# Exploring a nanobody interface with a DNA packaging protein

The starting design was a 114-residue nanobody set against a largely helical DNA packaging protein. Its CDR2 lay along a target helix, with CDR1 and CDR3 near a separate stretch where a helix runs into a loop. All structures here were computed rather than measured, so every effect on binding should be read as a prediction.

Target sequence: MFKIDNVESIKKAIRVDHDLDDDLIMGAYLPAAEKEVRTAVSLDRADEAFYQNNAVYNLAVLNLVAHHYDNRSITSNEPVNDVPAASLKLIQTLRADLVNWRKDQEDES

Starting nanobody: QVQLVESGGGLVQVGGSLRLSCVVSGSVSDIYAVGWYRQAPGKRREMVADIYSDGFKLYAGSVKGRFTISRDNAKKTSYLQMNNVKPEDTGVYYCRLTSDYSYWGQGTQVTVSS

Here is the predicted structure of the unmutated complex.
Amino acid sequence: MFKIDNVESIKKAIRVDHDLDDDLIMGAYLPAAEKEVRTAVSLDRADEAFYQNNAVYNLAVLNLVAHHYDNRSITSNEPVNDVPAASLKLIQTLRADLVNWRKDQEDES
Amino acid sequence: QVQLVESGGGLVQVGGSLRLSCVVSGSVSDIYAVGWYRQAPGKRREMVADIYSDGFKLYAGSVKGRFTISRDNAKKTSYLQMNNVKPEDTGVYYCRLTSDYSYWGQGTQVTVSS
Repeated sequence: MFKIDNVESIKKAIRVDHDLDDDLIMGAYLPAAEKEVRTAVSLDRADEAFYQNNAVYNLAVLNLVAHHYDNRSITSNEPVNDVPAASLKLIQTLRADLVNWRKDQEDES
Repeated sequence: QVQLVESGGGLVQVGGSLRLSCVVSGSVSDIYAVGWYRQAPGKRREMVADIYSDGFKLYAGSVKGRFTISRDNAKKTSYLQMNNVKPEDTGVYYCRLTSDYSYWGQGTQVTVSS
């Protein structure tokens, strides 16, 4: 079962077959990618549960981790438009999904 | 401290137009989404429109094609242009700002009359 907080799951998804960068992946790339997606969708703490077990969120985050990791050694300053197009579409999907998820939550105490 | 003040509500005839404004004051993150919600008597509060800092817009199906959301970042103001209004558009319209926390305005009444 895939888990976003598991380094082996992430490494398999982004095609890394060594252990040299495990601490960087879990300590820097993953948190930065999660923050990037959440900033584009919602940083409201009331929406935190929306991200749990969310396949669209996981894929958006993994695409960003893969992108930043692949460009780690040469180009921390890659062009401003280097966010993968698939991640942008997933972010737009998450925004729409969040609206529907909030409706389901509106009577929760 | 963040405050949201809605304005522009009132009485409007069926088929008419009305523009709502939401002014944000105080300190808030540069990255935020602004939304409009409404609550009719006896109904739950529902989303009407959202606009994100990158310009992406979402609309409820019941208002798509009739309402337009926009924002003027220099004025820290969001607008909801309501065209071809219907009786079911009657309700209290609330501005919502989502940053690291969600903020709500006090609401402005819109009443659609025949």

Numbering is sequential along each chain and follows no antibody scheme. In CDR2, Y52, F56 and L58 all leaned on the target's R95, while D54 formed a salt bridge with it. F56 also reached the target's Q92, and L58 its A96. I31 in CDR1 rested against the target's T39.

In CDR3, S102 hydrogen-bonded to the target's D44. The binder's R96 formed a salt bridge with that aspartate, but also lay against the target's like-charged R102. From the framework, M47 met the target's V99, and R44 paired with its E106 and D107.

Each trial applied swaps to the working design, meaning the best one so far.

## Trial 1: Y52V and S102T

Versus the starting design, Y52V with S102T was predicted to bind far worse. The variant could not be placed reliably, so its contacts are unknown. Valine removed the ring that had lain against the target's R95, and threonine added a methyl group to a hydrogen-bonding partner of the target's D44. This trial alone could not separate the two.

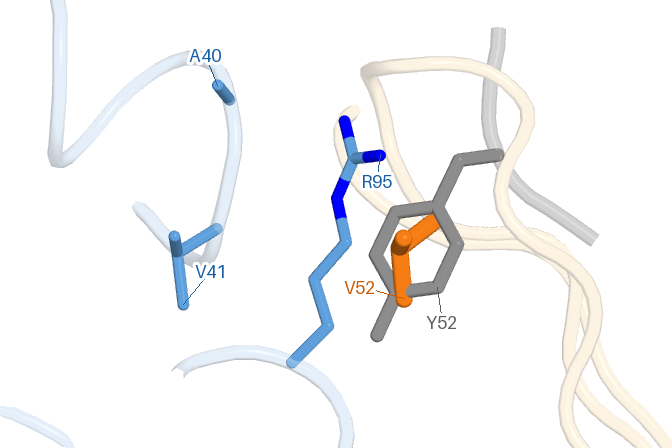
Y52V laid onto the earlier pose near the target's A40, V41 and R95, with the old side chain gray, the new one orange and target residues blue. The close-ups each come from a single predicted structure, whose polar contacts are dashed; the text follows the consensus of the predictions, so the two can differ.

## Trial 2: D54S, F56S and L58I

With D54S, F56S and L58I, the modelled interaction was severely undermined. No dependable binding position emerged. All three original residues had contacted the target's R95, and the swaps removed a negative charge, removed a ring and reshaped a hydrophobic side chain. Disturbing so much around one arginine was plausibly too costly.

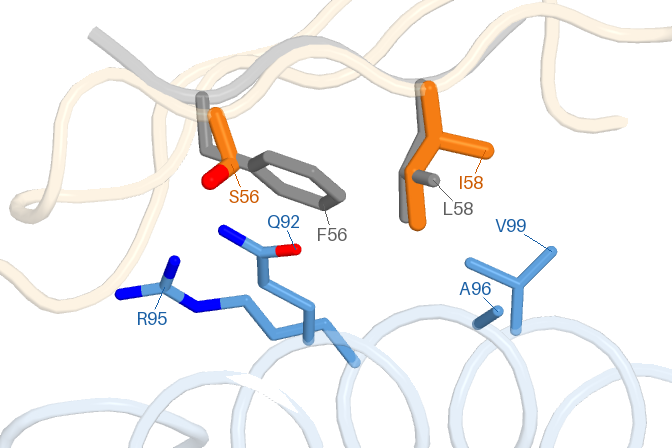
L58I and F56S overlaid on the earlier pose, beside the target's Q92, R95, A96 and V99.

## Trial 3: D50E, D54Q and F56G

The predicted effect of D50E, D54Q and F56G on binding was strongly negative. The arrangement of the complex became uncertain. D50 had only grazed the target's V99, whereas D54 and F56 had firm roles. Glutamine cannot form a salt bridge with the target's R95, and glycine has no side chain to cover it, making those swaps the likelier suspects.

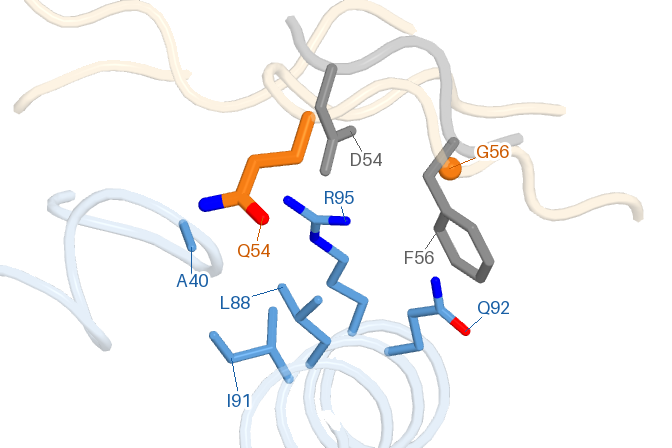
D54Q and F56G overlaid on the earlier pose, with the target's A40, L88, I91, Q92 and R95.

## Trial 4: I31V, D54N and F56I

The variant carrying I31V, D54N and F56I had much lower predicted affinity. It also lacked a trustworthy pose. These swaps were milder: valine shortened the side chain facing the target's T39, asparagine kept aspartate's shape, and isoleucine stayed hydrophobic. Still, the charge and ring beside the target's R95 again disappeared together, hinting that at least one mattered.

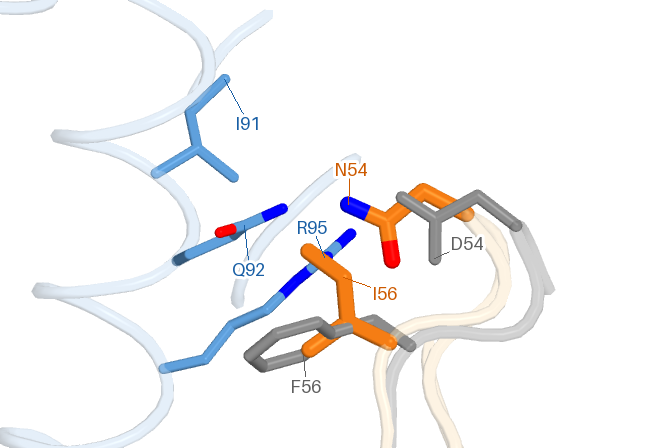
F56I and D54N overlaid on the earlier pose, near the target's I91, Q92 and R95.

## Trial 5: I31M, Y52R and S102D

I31M, Y52R and S102D yielded what was expected to be a far looser binder. No clear placement was found. Besides changing the contact with the target's T39, the swaps put a positive charge where the binder had met R95 and a negative one where it had met D44. Either could cause repulsion. The starting design remained the working design.

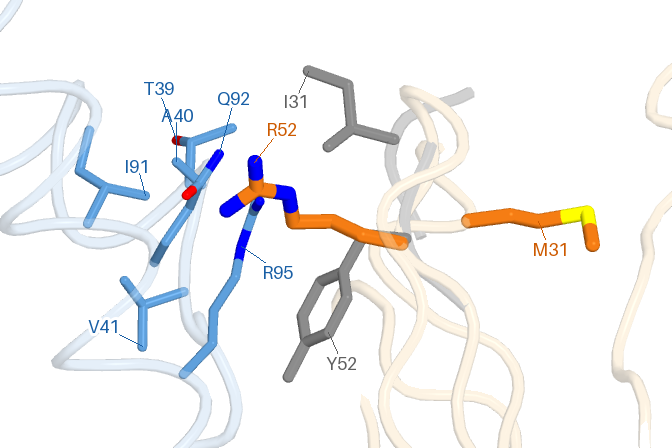
Y52R and I31M overlaid on the earlier pose, among the target's T39, A40, V41, I91, Q92 and R95.

## Trial 6: Y32V and D100E

Versus the working design, Y32V with D100E was predicted to bind better. Y32 in CDR1 had made no consistent contact, but the smaller valine nestled against the target's T39, V41, S42 and L43. In CDR3, D100 had only skimmed the target's L43, D44 and R45, while E100 made a backbone-to-backbone hydrogen bond with R45.

A compact hydrophobic side chain seems well suited to that partly nonpolar patch, though the gain belongs to the pair. Both swaps were carried forward.

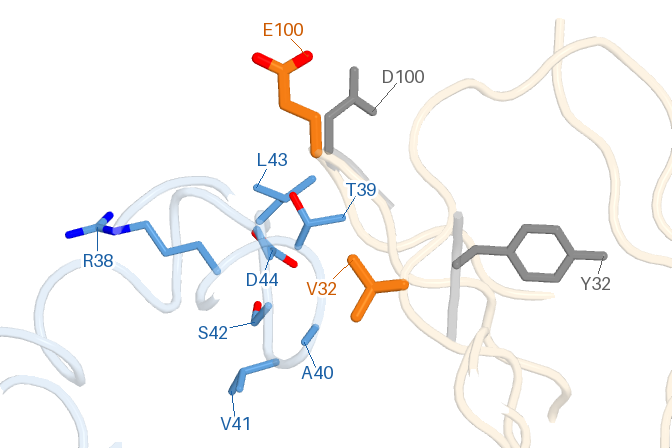
Y32V and D100E beside the target's stretch from R38 to D44.

## Trial 7: L58W

With L58W, the computed interaction was badly weakened. Leucine had fitted against the target's R95 and A96, whereas tryptophan met V99 instead. Elsewhere, the binder's R44 lost its salt bridge to D107, and its S99 and E100 lost backbone hydrogen bonds to the target's D44 and R45.

A new salt bridge from the binder's D30 to the target's K35 did not compensate. Such scattered changes suggest that the bulky ring shifted the whole nanobody.

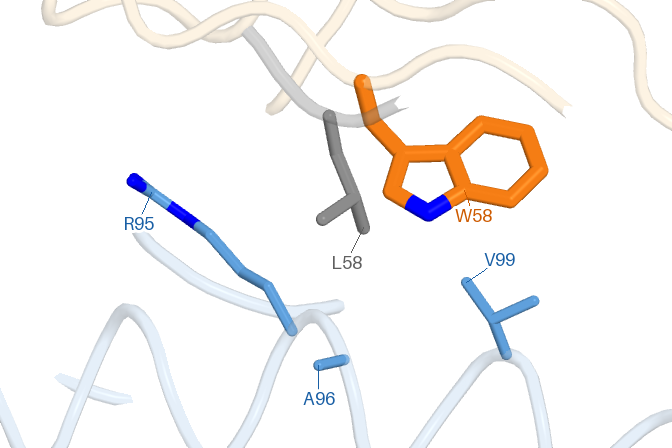
L58W next to the target's R95, A96 and V99.

## Trial 8: Y52T, F56K and S99G

The modelled effect of Y52T, F56K and S99G was sharply negative. The binder found no convincing position. Both rings that had lain against the target's R95 were gone, one replaced by a like-charged lysine. Glycine could in principle keep S99's backbone bond to the target's D44, but it may also have loosened CDR3.

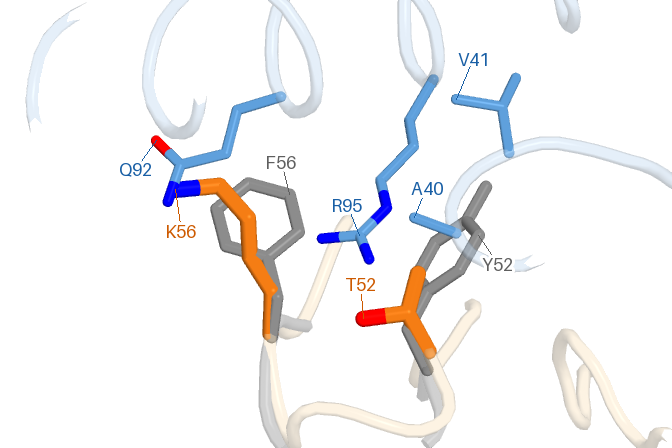
F56K and Y52T overlaid on the earlier pose, near the target's A40, V41, Q92 and R95.

## Trial 9: Y52F

Y52F roughly preserved the predicted affinity. Phenylalanine lay against the target's R95 just as tyrosine had, and the framework's Y37 gained a hydrogen bond to the target's R102. The hydroxyl at position 52 therefore looked dispensable, with the flat ring probably supplying the useful surface. The working design kept its tyrosine.

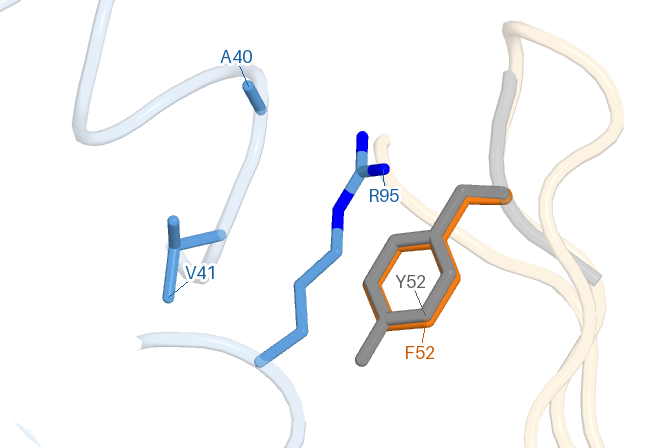
Y52F beside the target's A40, V41 and R95.

## Trial 10: F56L and E100K

F56L and E100K yielded a binder predicted to be about equivalent to the working design. Leucine kept the contact with the target's Q92 but lost R95, and the binder's K57 gained a backbone hydrogen bond to Q92. K100 only brushed the target's L43 and D44, losing the bond to R45, while the binder's S99 and S102 lost backbone bonds to D44.

The contacts do not explain why these losses cost so little. Evidently neither a ring at 56 nor an acid at 100 was essential here. Neither swap was kept.

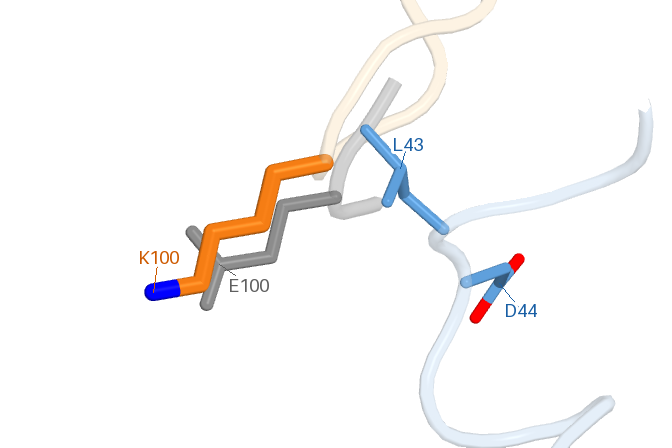
E100K near the target's L43 and D44.

## Trial 11: Y52M, S99D and Y101R

Compared with the working design, Y52M, S99D and Y101R were expected to bind far worse. The pose was left unresolved. Methionine removed the ring beside the target's R95, and aspartate brought a negative charge near the target's D44. Y101 had rested against and hydrogen-bonded to the target's R45, which an arginine might repel. Any of the three could have contributed.

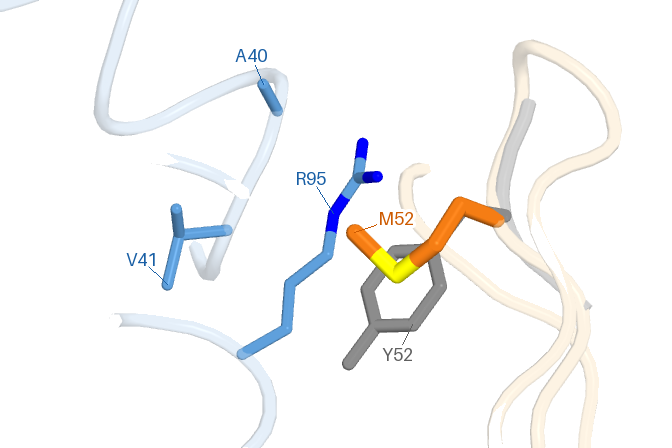
Y52M overlaid on the earlier pose, with the target's A40, V41 and R95.

## Trial 12: D30V

With D30V, the predicted interaction was reinforced. Aspartate in CDR1 had sat against the target's L43, while valine touched T39 and L43 only lightly, so extra contact does not explain the gain. One possibility is that removing a charge from beside leucine spared the cost of stripping away its water. V30 joined the working design.

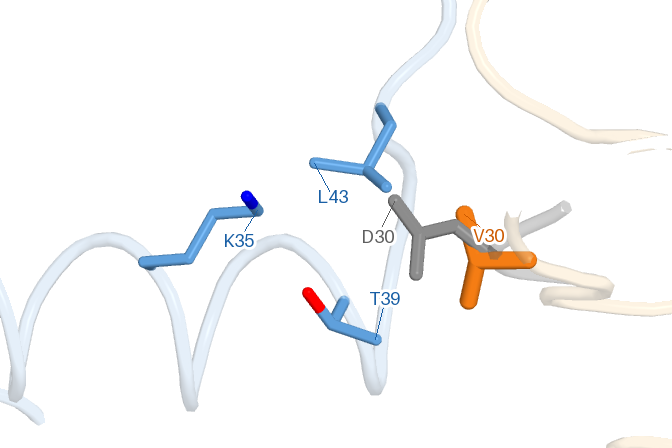
D30V near the target's K35, T39 and L43.

## Trial 13: S53R, F56Y and T98S

The computed effect of S53R, F56Y and T98S on binding was positive. S53 had no regular partner, and arginine just reached the target's T39. Y56 kept phenylalanine's contacts with the target's Q92 and R95, while S98 gave up threonine's faint touch on S42 and D44.

Elsewhere, the binder's V30 settled against L43, and its R96 lost the salt bridge to D44. These contacts offer no clear explanation and single out no swap. All three were carried forward.

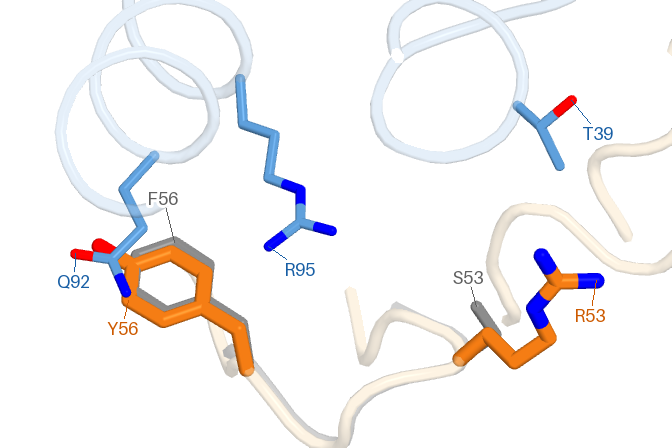
F56Y and S53R with the target's T39, Q92 and R95.

## Trial 14: V30L, Y56W and S102T

The variant with V30L, Y56W and S102T left predicted affinity about unchanged. Leucine retained the target's L43 and added T39, tryptophan still covered Q92 and R95, and threonine kept the hydrogen bond to D44. These positions apparently had room for larger relatives, though none was adopted. The tolerance of S102T also points to Y52V as the likelier problem in trial 1.

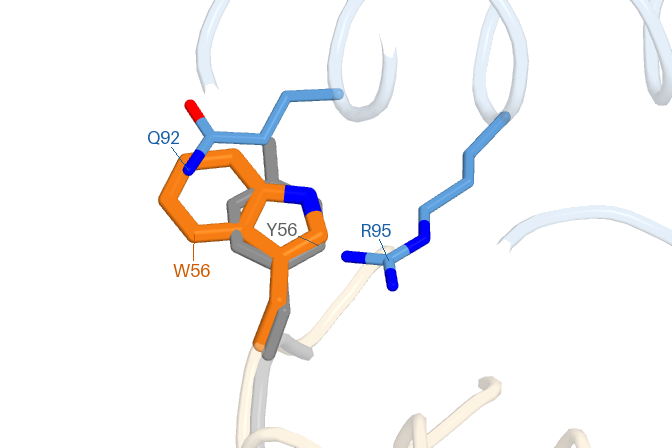
Y56W beside the target's Q92 and R95.

## Trial 15: S29P, V30N and L58E

S29P, V30N and L58E gave a looser binder in the prediction. Position 29 had no lasting contact before or after. N30 merely skimmed the target's K35 and L43, giving up valine's closer fit. E58 kept the target's A96 but lost R95, forming no salt bridge despite their opposite charges.

The binder's Y52 gained contact with V41, but that was not enough. Making two hydrophobic contacts polar is a plausible cause, although proline may also have altered CDR1.

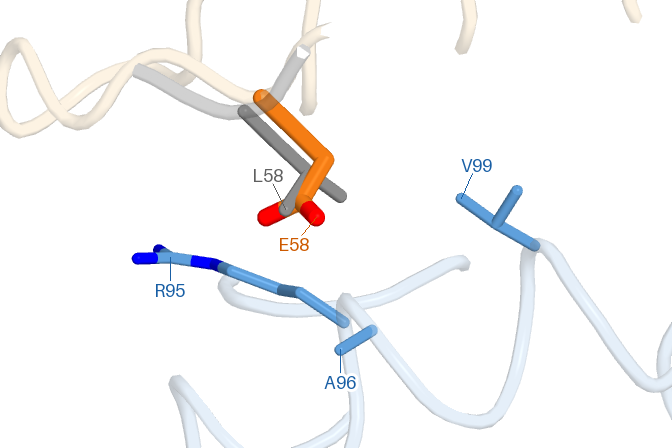
L58E near the target's R95, A96 and V99.

## Trial 16: Y52R

Versus the working design, Y52R was predicted to bind far worse. This single swap was enough to leave the binder without a reliable pose. It traded the ring against the target's R95 for a like charge. Repulsion may have contributed, but variants with neutral valine, threonine or methionine here had also fared badly, albeit alongside other swaps. Loss of the ring is the common thread.

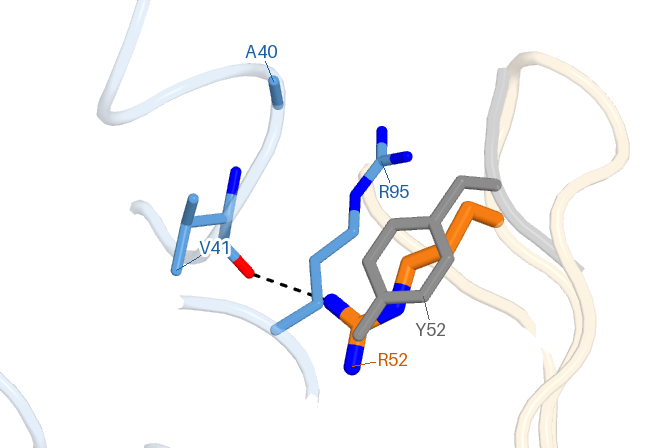
Y52R overlaid on the earlier pose, near the target's A40, V41 and R95.

## Trial 17: V32Y, Y56F and S98I

With V32Y, Y56F and S98I, the modelled interaction was heavily undermined. No credible placement remained. Tyrosine replaced the valine fitted against the target's T39, V41 and L43, while isoleucine added bulk at a position with no stable contact. Since phenylalanine at 56 had served earlier designs, crowding at 32 or 98 seems the likelier cause.

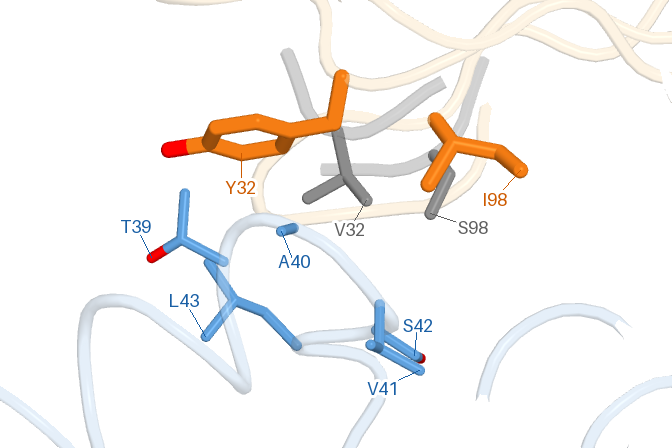
V32Y and S98I overlaid on the earlier pose, beside the target's T39, A40, V41, S42 and L43.

## Trial 18: V32D, Y56F and E100D

The predicted effect of V32D, Y56F and E100D was strongly negative. D32 kept only the target's T39, losing V41 and L43, and the binder's V30 also lost its hold on L43. F56 retained the contacts with Q92 and R95, and position 100 remained peripheral.

The binder's R96 regained its salt bridge to the target's D44 without rescuing the variant. A charge at the nonpolar patch is the most plausible explanation, though V32D was not tested alone.

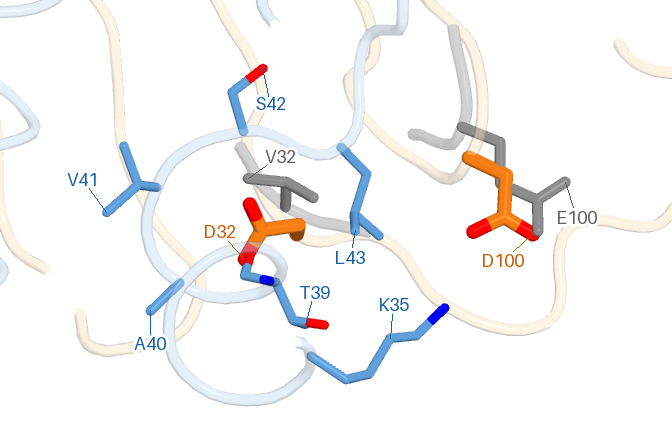
V32D and E100D with the target's K35 and its stretch from T39 to L43.

## The final design

The best design overall came from trial 13. It carried D30V, Y32V, S53R, F56Y, T98S and D100E, had a confidently modelled interface, and was predicted to bind far better than the start.

Final nanobody: QVQLVESGGGLVQVGGSLRLSCVVSGSVSVIVAVGWYRQAPGKRREMVADIYRDGYKLYAGSVKGRFTISRDNAKKTSYLQMNNVKPEDTGVYYCRLSSEYSYWGQGTQVTVSS

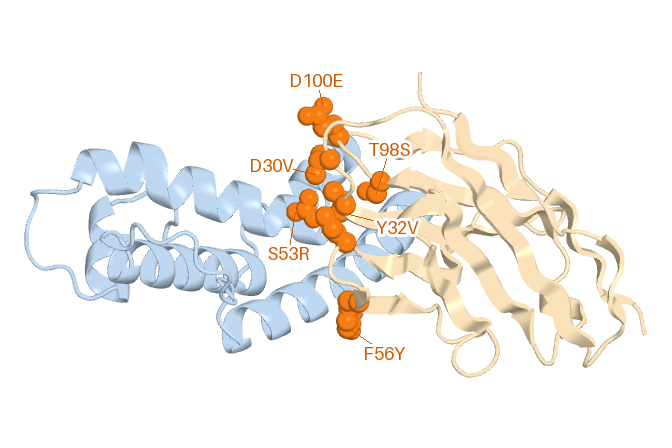
The whole final complex, with the target pale blue, the binder pale orange and side chains that differ from the start shown as orange spheres.

## What this target wants

The predictions favor a binder that surrounds the target's R95. That means tyrosine or phenylalanine at binder position 52 and leucine at 58, reaching to the target's A96. Aspartate at 54 supplies the salt bridge, although it was never changed alone. Position 56, against the target's Q92, is more flexible, accepting aromatic residues or leucine.

At the target's T39, V41 and L43, the predictions favor modest hydrophobic side chains: valine at binder position 32, and valine or leucine at 30. Serine or threonine at 102 can hydrogen-bond to the target's D44. The untested framework residues Y37, R44 and M47 add contacts with the target's R102, E106 and V99, respectively.

The modelled results argue against losing the ring at 52, putting tryptophan at 58, or stripping several R95 contacts at once. Less directly, they also discourage charged or polar replacements at 30, 32 and 58, and added bulk at 32 and 98 together.